How changes in a nanobody's loops alter its predicted fit to a DUF6841 domain

The target is a bacterial DUF6841 domain-containing protein, and the surface covered here draws on its helices, strands and loops. Some of that surface is small and nonpolar, built from alanines and glycines. Some is aromatic, with tyrosines and tryptophans, and arginines add positive charge. The binder is a nanobody, a single antibody domain that reaches its target mainly through three loops, CDR1, CDR2 and CDR3. Every structure and every binding outcome described here is a computational prediction; none was measured in an experiment.

Target sequence: MTTEAELAAWVREYSDHFGFSYHAKDPTMMRPYCHVPALGIGGGQVNLISTVEQSDARWAAAHAGLPDDYDHSVLHTVDVTFTSPTAAYVTVNCGRYNKAGEEYVNFDASYVVAQVEEGWRITAWIGHR

Starting binder sequence: QVQLQESGGGLVQPGGSLRLSCAASGSISDINIMGWYRQTPGNQRELVATINDGGTTNYADSLKGRFTISRENAENTVYLQMNSLKPEDTAIYYCKYIAIEGDFFLSDYWGQGTQVTVSS

This is the structural model for those sequences.
Amino acid sequence: MTTEAELAAWVREYSDHFGFSYHAKDPTMMRPYCHVPALGIGGGQVNLISTVEQSDARWAAAHAGLPDDYDHSVLHTVDVTFTSPTAAYVTVNCGRYNKAGEEYVNFDASYVVAQVEEGWRITAWIGHR
Amino acid sequence: QVQLQESGGGLVQPGGSLRLSCAASGSISDINIMGWYRQTPGNQRELVATINDGGTTNYADSLKGRFTISRENAENTVYLQMNSLKPEDTAIYYCKYIAIEGDFFLSDYWGQGTQVTVSS
């Protein structure tokens, strides 16, 4: 049975891999963290991600939105609420840092995560804006 | 919600210039990509150029050198300077806004389009 601490560590690993995938120029590195199908929710929209190709394209778009001097992300807080032994709602506060070591953006985000046969996966990304 | 207002289209002679603008309003994301696509009758929309909020640009290979994308972040406005226009540049030009929230692409929005016609 996964503990809150173990799931929080997995979510931090996900966040680290976003940075790794950007620097490697390889959005497919995010695949182990992402369920297909999945939902992106925010801005008054619900967006379905129904294929691996769509998921890869969404990560490529996220990379394209980063400034040239992006370096890494830090999850300052990770708040886990289990709804069952295999499902949780996770809310994070994230800071993004440039190569000069400055935090240039800070945001909150929430995820619905589920433990499937292959392990934990994010099934929905929920924006707070 | 994001609303996009394009302007600057019209009729121009071959070799002429136009400057398109697109202003975004509403729930503007901290991280976004703005750009221009164009469409001729019977064809899919094709990329013209994009620019992120840090100023990094991407252009369709065939248009590089003639078209320049730029943005004014204080006004959430993107511009497309089109020089040395040719009849084959005749199309409806669409502004696109991609909202990025956090570490994941959230949504995209399209403008209504502005007609550019290059003819004598």
């Amino acid at each position: 049975m996964t503990t809150e601490a173990e799931l929080a560590a997995w979510v931090r690993e996900y966040s680290d891999h976003f940075g790794f995938s950007y620097h490697a120029k390889d959005p497919t590195m995010m695949r182990p963290y992402c369920h297909v199908p999945a939902l992106g929710i925010g801005g008054g929209q619900v967006n379905l991600i129904s294929t691996v190709e769509q998921s890869d394209a969404r990560w490529a778009a996220a990379h394209a939105g980063l400034p040239d001097d992006y370096d890494h992300s830090v999850l300052h807080t990770v708040d886990v609420t289990f709804t069952s032994p295999t499902a949780a709602y996770v809310t994070v506060n994230c800071g993004r840092y440039n190569k000069a070591g400055e935090e240039y953006v800070n945001f909150d985000a929430s995820y619905v995560v589920a433990q499937v046969e292959e392990g934990w996966r994010i099934t929905a990304w929920i924006g707070h804006r | 919600q994001v609303q996009l207002q394009e302007s600057g289209g019209g009729l121009v002679q071959p070799g002429g210039s136009l400057r398109l603008s697109c202003a975004a309003s509403g729930s503007i994301s901290d991280i976004n990509i703005m750009g221009w696509y164009r469409q001729t009758p019977g064809n899919q929309r094709e990329l013209v150029a994009t620019i992120n909020d840090g100023g990094t640009t991407n252009y369709a290979d065939s248009l590089k050198g003639r078209f320049t994308i730029s943005r004014e972040n204080a006004e959430n406005t993107v511009y497309l300077q089109m020089n040395s226009l040719k009849p084959e540049d005749t199309a409806i030009y669409y502004c696109k806004y991609i909202a990025i929230e956090g570490d994941f692409f959230l949504s995209d929005y399209w403008g209504q389009g502005t007609q550019v016609t290059v003819s004598s």

Residues are numbered sequentially along each chain, not by an antibody scheme. In the starting model, CDR3 does most of the work. The binder's Phe104 lies against the target's Ile49, Arg58, Trp59 and Trp125, while its Asp103 hydrogen-bonds with the target's Tyr14 and Tyr111. From CDR1, the binder's Ile33 rests on the target's Ala64 and Gly65, and Asp30 forms a salt bridge with Arg129. From CDR2, Asn52 hydrogen-bonds to the target's backbone at Ala64 and Leu66. Each round below tries one or more changes on the reference, meaning the best design so far, and a change is kept only if the prediction improves.

The first round tests D103F/F105Q in CDR3. Asp103 hydrogen-bonds with the target's Tyr14 and Tyr111, and Phe105 packs against Arg58 and Ala61 while its backbone bonds to Arg58. Predicted affinity decreases, so the starting design remains the reference. The model finds no trustworthy placement for either new side chain. Phenylalanine cannot make the hydrogen bonds of Asp103, which may contribute, but the two changes cannot be separated.

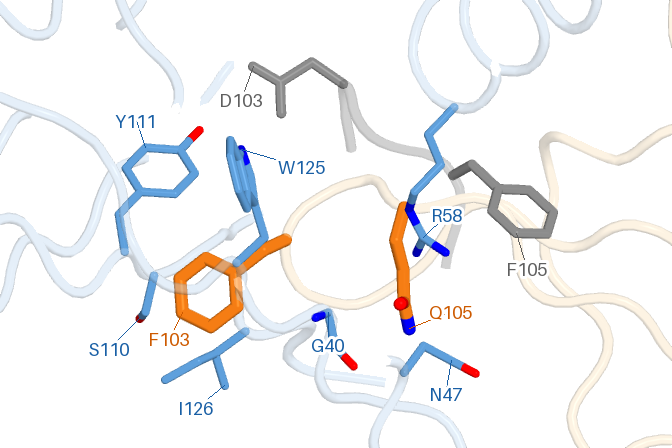
D103F/F105Q, with the old side chains in gray, the new ones in orange and target residues including Arg58, Tyr111 and Trp125 in blue; the variant is laid onto the earlier design's pose. Dashes in these pictures mark polar contacts in a single prediction; the text follows the consensus of the predictions, so the two can differ.

Next comes E101D, also in CDR3. Glu101 packs on the target's Gly127 and Arg129 and hydrogen-bonds to the backbone of His128 and Arg129. Aspartate keeps the negative charge on a shorter side chain. The change is expected to reduce affinity and is dropped. The new residue has no reliable position in the model; its shorter reach is a likely reason.

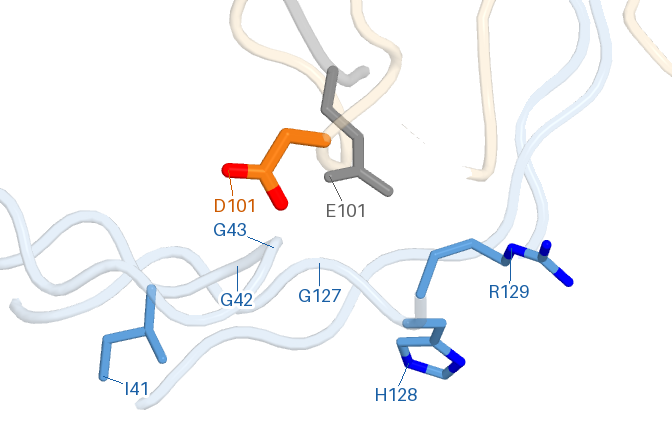
E101D beside the target's Gly42, Gly127, His128 and Arg129.

The following round combines E101Y/F104L/F105G. In the reference, Glu101 sits by Arg129, Phe104 packs among Ile49, Arg58, Trp59 and Trp125, and Phe105 covers Arg58 and Ala61. Together the changes are predicted to bind better, and all three are carried forward. Tyr101 now packs on the target's Gly42, Gly43 and Arg129. Leu104 keeps Arg58, Trp59 and Trp125 but gives up Ile49, and Gly105 makes only marginal contact. Nearby, the binder's Ser107 gains a hydrogen bond to the backbone of Gly42. The broad aromatic ring at 101 may help by covering the glycines, though the gain belongs to the set.

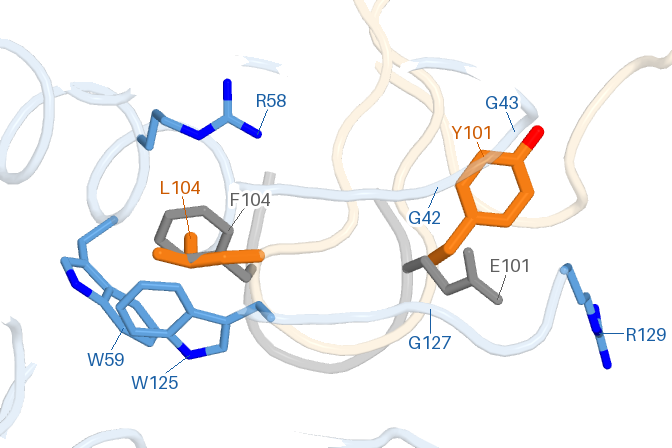
E101Y and F104L, with the target's Gly42, Gly43, Arg58, Trp59, Trp125 and Arg129.

Y101D/L104Y/Y109F then alters three CDR3 positions. Tyr101 packs on the target's Gly42, Gly43 and Arg129; Leu104 on Arg58, Trp59 and Trp125; Tyr109 packs on Gln45 and hydrogen-bonds to the backbone of Gly43. The modelled interaction gets much weaker, and the reference stands. None of the three replacements can be placed with confidence. Y101D swaps a large ring for a small charged group and Y109F removes a hydroxyl, so either could contribute, but this round cannot apportion the loss.

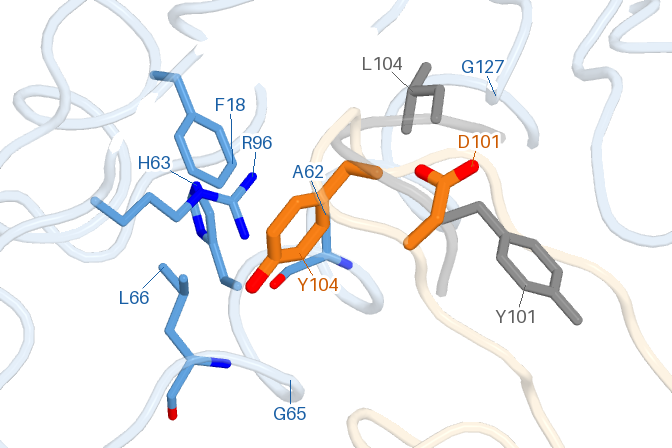
Y101D and L104Y, with target residues including Ala62, Gly65, Leu66 and Gly127; the variant is laid onto the earlier design's pose.

N52H moves to CDR2, where Asn52 hydrogen-bonds to the target's backbone at Ala64. Histidine is also polar, but bulkier. Predicted affinity decreases sharply, and Asn52 stays. His52 bonds to the backbone of Gly65 instead and packs on Gly65 and Pro67. Meanwhile the binder's Thr56 loses its hydrogen bond with Asp68, and Ile33 loses contact with Ala61. The larger ring probably disturbs its neighbours more than its own contacts repay.

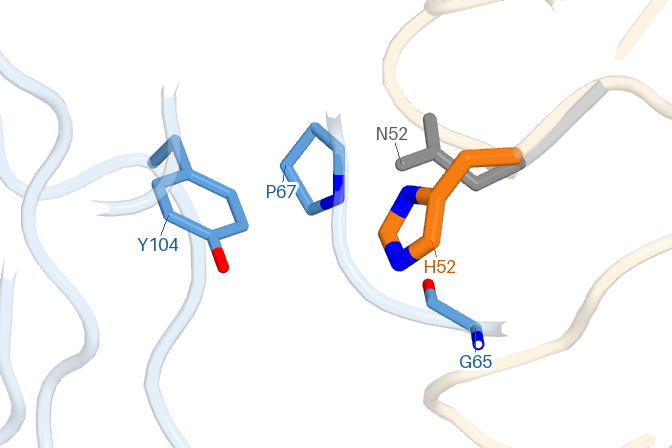
N52H near the target's Gly65, Pro67 and Tyr104, with the old binder laid onto the new pose.

One position along, D53I replaces a charged CDR2 residue that only grazes the target's Gly65. Predicted binding is essentially unchanged, and the change is not kept. Ile53 makes no lasting contact with the target. A side chain at the margin of the interface has little to lose or gain, which fits the flat result.

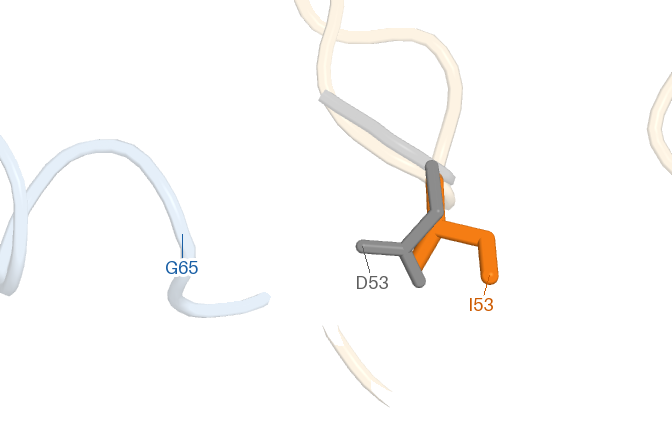
D53I at the edge of the interface, near the target's Gly65.

L104Y/G105P returns to CDR3. Leu104 packs on the target's Arg58, Trp59 and Trp125, while Gly105 makes only marginal contact. The pair is predicted to bind worse, and neither change is adopted. Tyr104 nevertheless keeps all three of leucine's contacts, and Pro105 adds packing on Arg58, Ala61 and Ala62 plus a backbone hydrogen bond to Arg58. The binder's Leu106 loses its own backbone bond to Arg58, but on balance the contacts do not explain the decline.

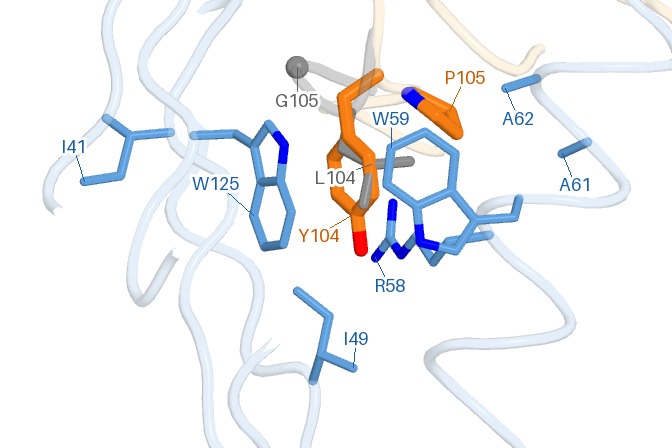
L104Y/G105P, with the target's Ile49, Arg58, Trp59, Ala61, Ala62 and Trp125.

N52L/Y101N touches two loops. Asn52 hydrogen-bonds to the backbone of the target's Ala64, and Tyr101 packs on Gly42, Gly43 and Arg129. The double change is expected to reduce affinity by a wide margin, so it goes no further. Neither new side chain settles into a dependable position. Leucine cannot replace the side-chain hydrogen bond, and asparagine lacks tyrosine's ring; both losses are plausible causes, and they cannot be told apart here.

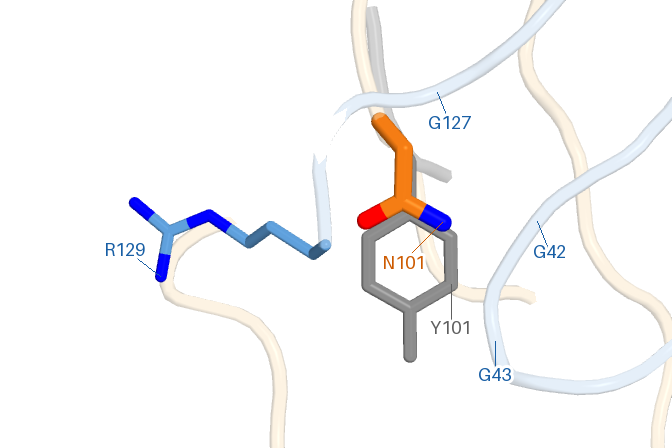
Y101N, with the target's Gly42, Gly43, Gly127 and Arg129.

S107N is a single change in CDR3. Ser107 hydrogen-bonds to the backbone of the target's Gly42 and packs on Gln45. The modelled interaction gets stronger, and Asn107 joins the reference. It retains both contacts and adds a hydrogen bond with the target's Asn47. The longer, polar side chain probably helps by making that extra bond, although small shifts elsewhere accompany it.

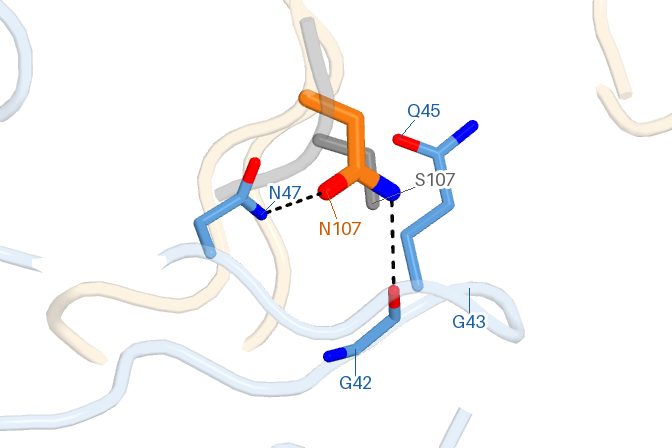
S107N, with the target's Gly42, Gly43, Gln45 and Asn47.

D30R reverses a charge in CDR1. Asp30 bridges to the target's Arg129 in the starting model, but has no steady contact in the current reference. Predicted binding is reduced, and Asp30 remains. Arg30 does find partners, hydrogen-bonding to the backbone of the target's Tyr104 and packing on Val105. Placing positive charge in a region that includes Arg129 may cost more than those contacts return.

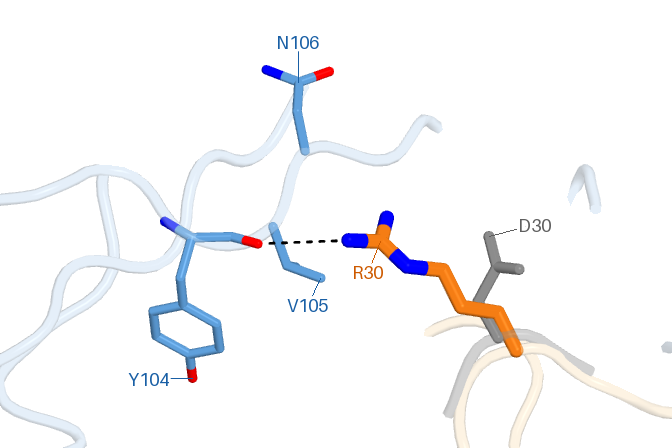
D30R, with the target's Tyr104, Val105 and Asn106.

G54A/T56S makes two small changes in CDR2. Gly54 has no steady contact, while Thr56 packs on the target's Asp68 and hydrogen-bonds with both its side chain and its backbone. Together they are expected to enhance affinity, and both are carried forward. Ala54 now packs on the target's Pro67, and Ser56 keeps both hydrogen bonds while shedding the packing. Alanine's added nonpolar surface against proline may help, but the two effects are not isolated.

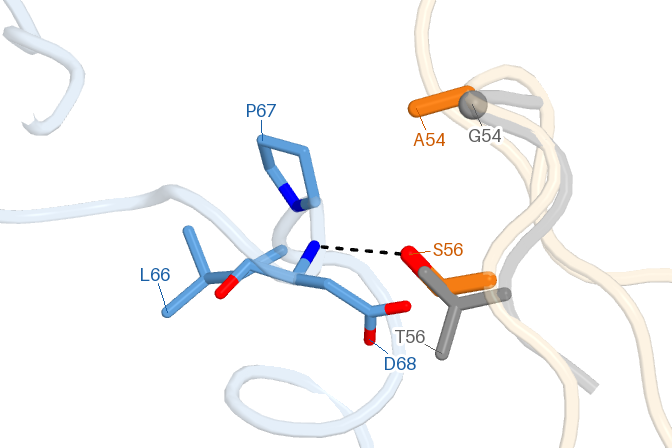
G54A/T56S, with the target's Leu66, Pro67 and Asp68.

N107S puts the original serine back into the improved reference. Asn107 hydrogen-bonds to the backbone of the target's Gly42, packs on Gln45 and bonds with Asn47. Predicted affinity decreases, so asparagine stays. Serine keeps the first two contacts but loses the bond with Asn47. This mirrors the earlier swap and supports the inference that the longer polar side chain is useful here.

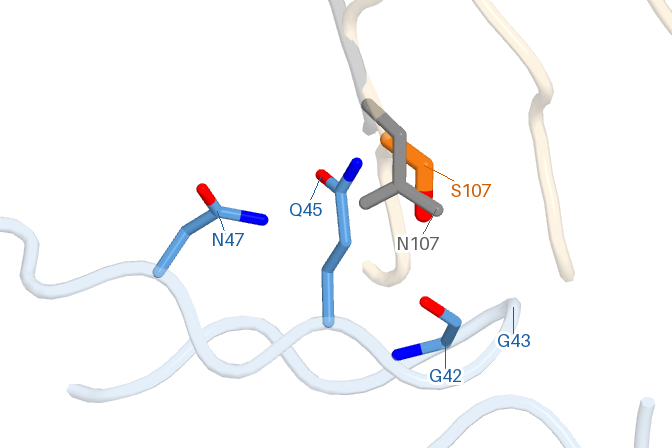
N107S, with the target's Gly42, Gly43, Gln45 and Asn47.

N52H is tried again, now beside Ala54 and Ser56. Asn52 hydrogen-bonds to the target's backbone at Ala64 and Leu66 and packs on Gly65. Once more it is predicted to bind far worse, and it is rejected. His52 bonds to the backbone of Gly65 and packs on Leu66 and Pro67, but the binder's Ser56 loses both hydrogen bonds to Asp68, and Ile33 no longer packs on Ala64. As before, histidine's bulk seems to come at its neighbours' expense.

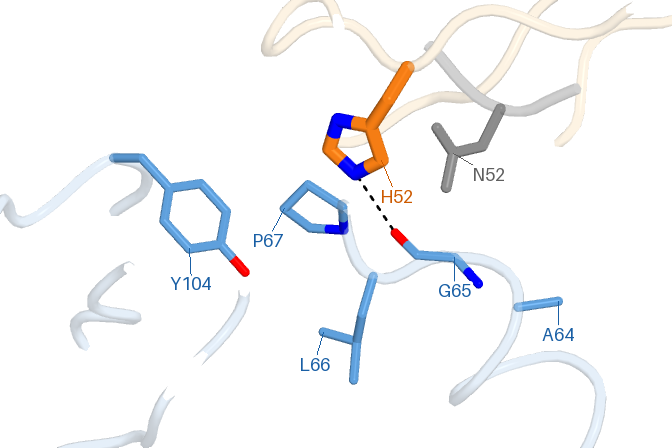
N52H in the updated reference, with the target's Ala64, Gly65, Leu66, Pro67 and Tyr104.

L106I exchanges two nonpolar side chains of equal size but different branching. Leu106 packs on the target's Arg58, and its backbone hydrogen-bonds to Asn47 and Arg58. Predicted binding is improved, and Ile106 enters the reference. The backbone bonds and the Arg58 contact persist, while the side chain also packs on Ala61. That added nonpolar contact is a reasonable, if modest, explanation.

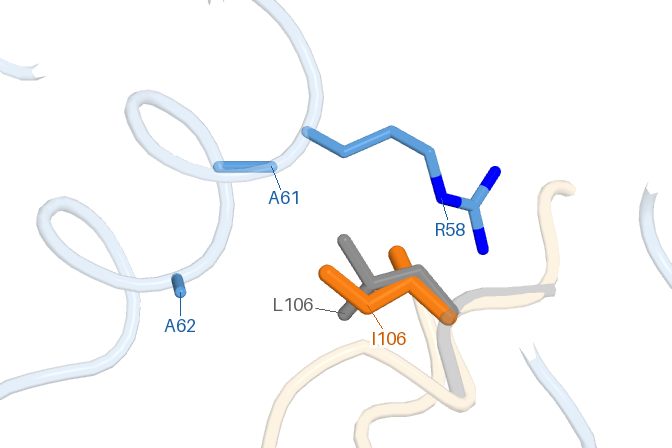
L106I, with the target's Arg58, Ala61 and Ala62.

I33S probes CDR1, where Ile33 packs on the target's Ala64 and Gly65. Serine is smaller and polar. The modelled interaction becomes far weaker, and Ile33 is retained. Ser33 has no well-defined place in the model. Losing nonpolar bulk against an alanine and a glycine is the likely cause.

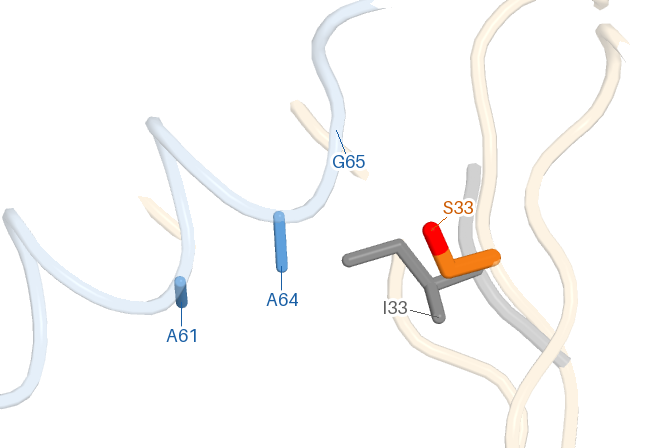
I33S, with the target's Ala61, Ala64 and Gly65; the variant is laid onto the earlier design's pose.

I100D places a negative charge in CDR3, where Ile100 lightly touches the target's Ala61, Ala62 and Gly65. Predicted affinity falls steeply, and the change is discarded. Asp100 does form a salt bridge with the target's Arg58, but the binder sits differently overall. Charge suits a nonpolar patch poorly, which may be why one new salt bridge does not compensate.

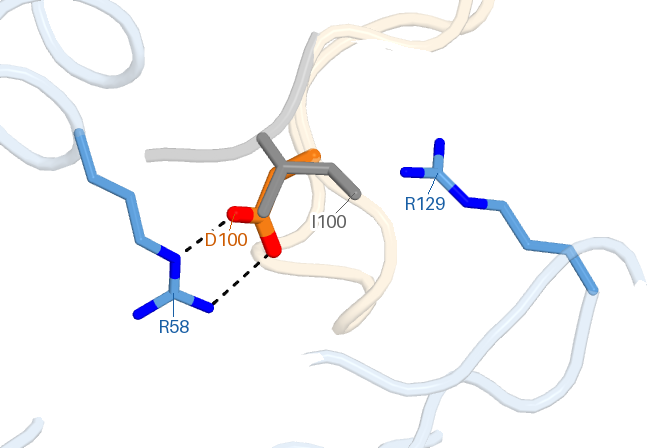
I100D near the target's Arg58 and Arg129, with the old binder laid onto the new pose.

L104R isolates position 104. Leu104 packs on the target's Arg58, Trp59 and Trp125, and its backbone hydrogen-bonds to Arg58. Arginine is expected to reduce affinity greatly, and leucine stays. Arg104 still packs on both tryptophans, keeps the backbone bond and adds hydrogen bonds with the target's Ser55. However, it also lies close to Arg58, and repulsion between the like charges is a probable cause.

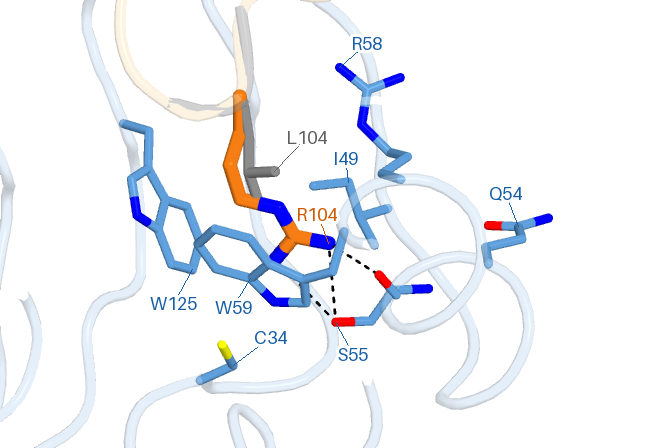
L104R, with the target's Ser55, Arg58, Trp59 and Trp125.

The best design overall is therefore the reference reached with L106I. It carries E101Y, F104L, F105G, S107N, G54A, T56S and L106I, and its predicted affinity is far higher than that of the starting design.

Final binder sequence: QVQLQESGGGLVQPGGSLRLSCAASGSISDINIMGWYRQTPGNQRELVATINDAGSTNYADSLKGRFTISRENAENTVYLQMNSLKPEDTAIYYCKYIAIYGDLGINDYWGQGTQVTVSS

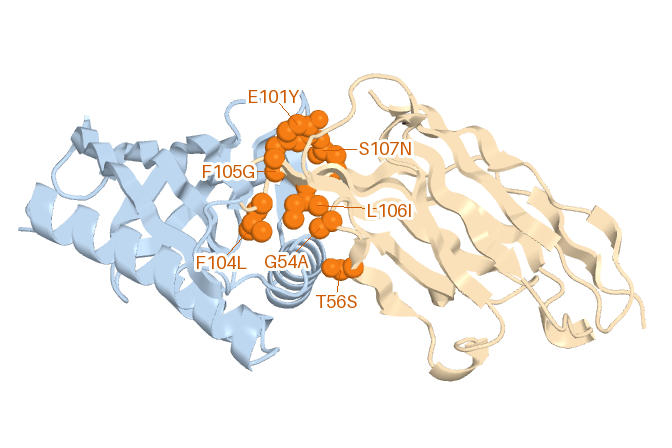
The whole final complex, with the target in pale blue, the binder in pale orange and the side chains that differ from the start shown as orange spheres.

For this target, the predictions favor a CDR3 that matches each patch with a different kind of side chain. At 101, a large aromatic residue is favored over the target's Gly42, Gly43 and Arg129; the shorter aspartate and asparagine fare poorly, though tyrosine's own share of the gain is unproven. At 104, an uncharged, nonpolar side chain suits the space by Arg58, Trp59 and Trp125, and positive charge is best avoided. Leucine arrived with other changes, so its advantage over phenylalanine is unsettled, as is the effect of tyrosine.

At 107, asparagine is favored over serine in both directions of the swap, consistent with its bond to the target's Asn47. At 106, isoleucine is favored over leucine, with contact to Ala61. Position 100 should stay nonpolar. Asp103 keeps its hydrogen bonds with Tyr14 and Tyr111 in the final model, but its replacement was tested only alongside another change. The same caution applies to glycine at 105 and to the hydroxyl of Tyr109.

In the other loops, Ile33 supplies nonpolar bulk against Ala64 and Gly65, and a small polar substitute is disfavored. Asn52 should keep its compact side chain and its hydrogen bonds to the target's backbone; histidine is strongly disfavored in both backgrounds. Alanine at 54 and serine at 56 work as a pair beside Pro67 and Asp68, with their separate contributions unknown. Asp30 is preferable to arginine near Arg129, while position 53 appears tolerant. The broader lesson is that a new contact does not guarantee better predicted binding: a change must also preserve the contacts around it and avoid placing charge where the surface cannot accommodate it.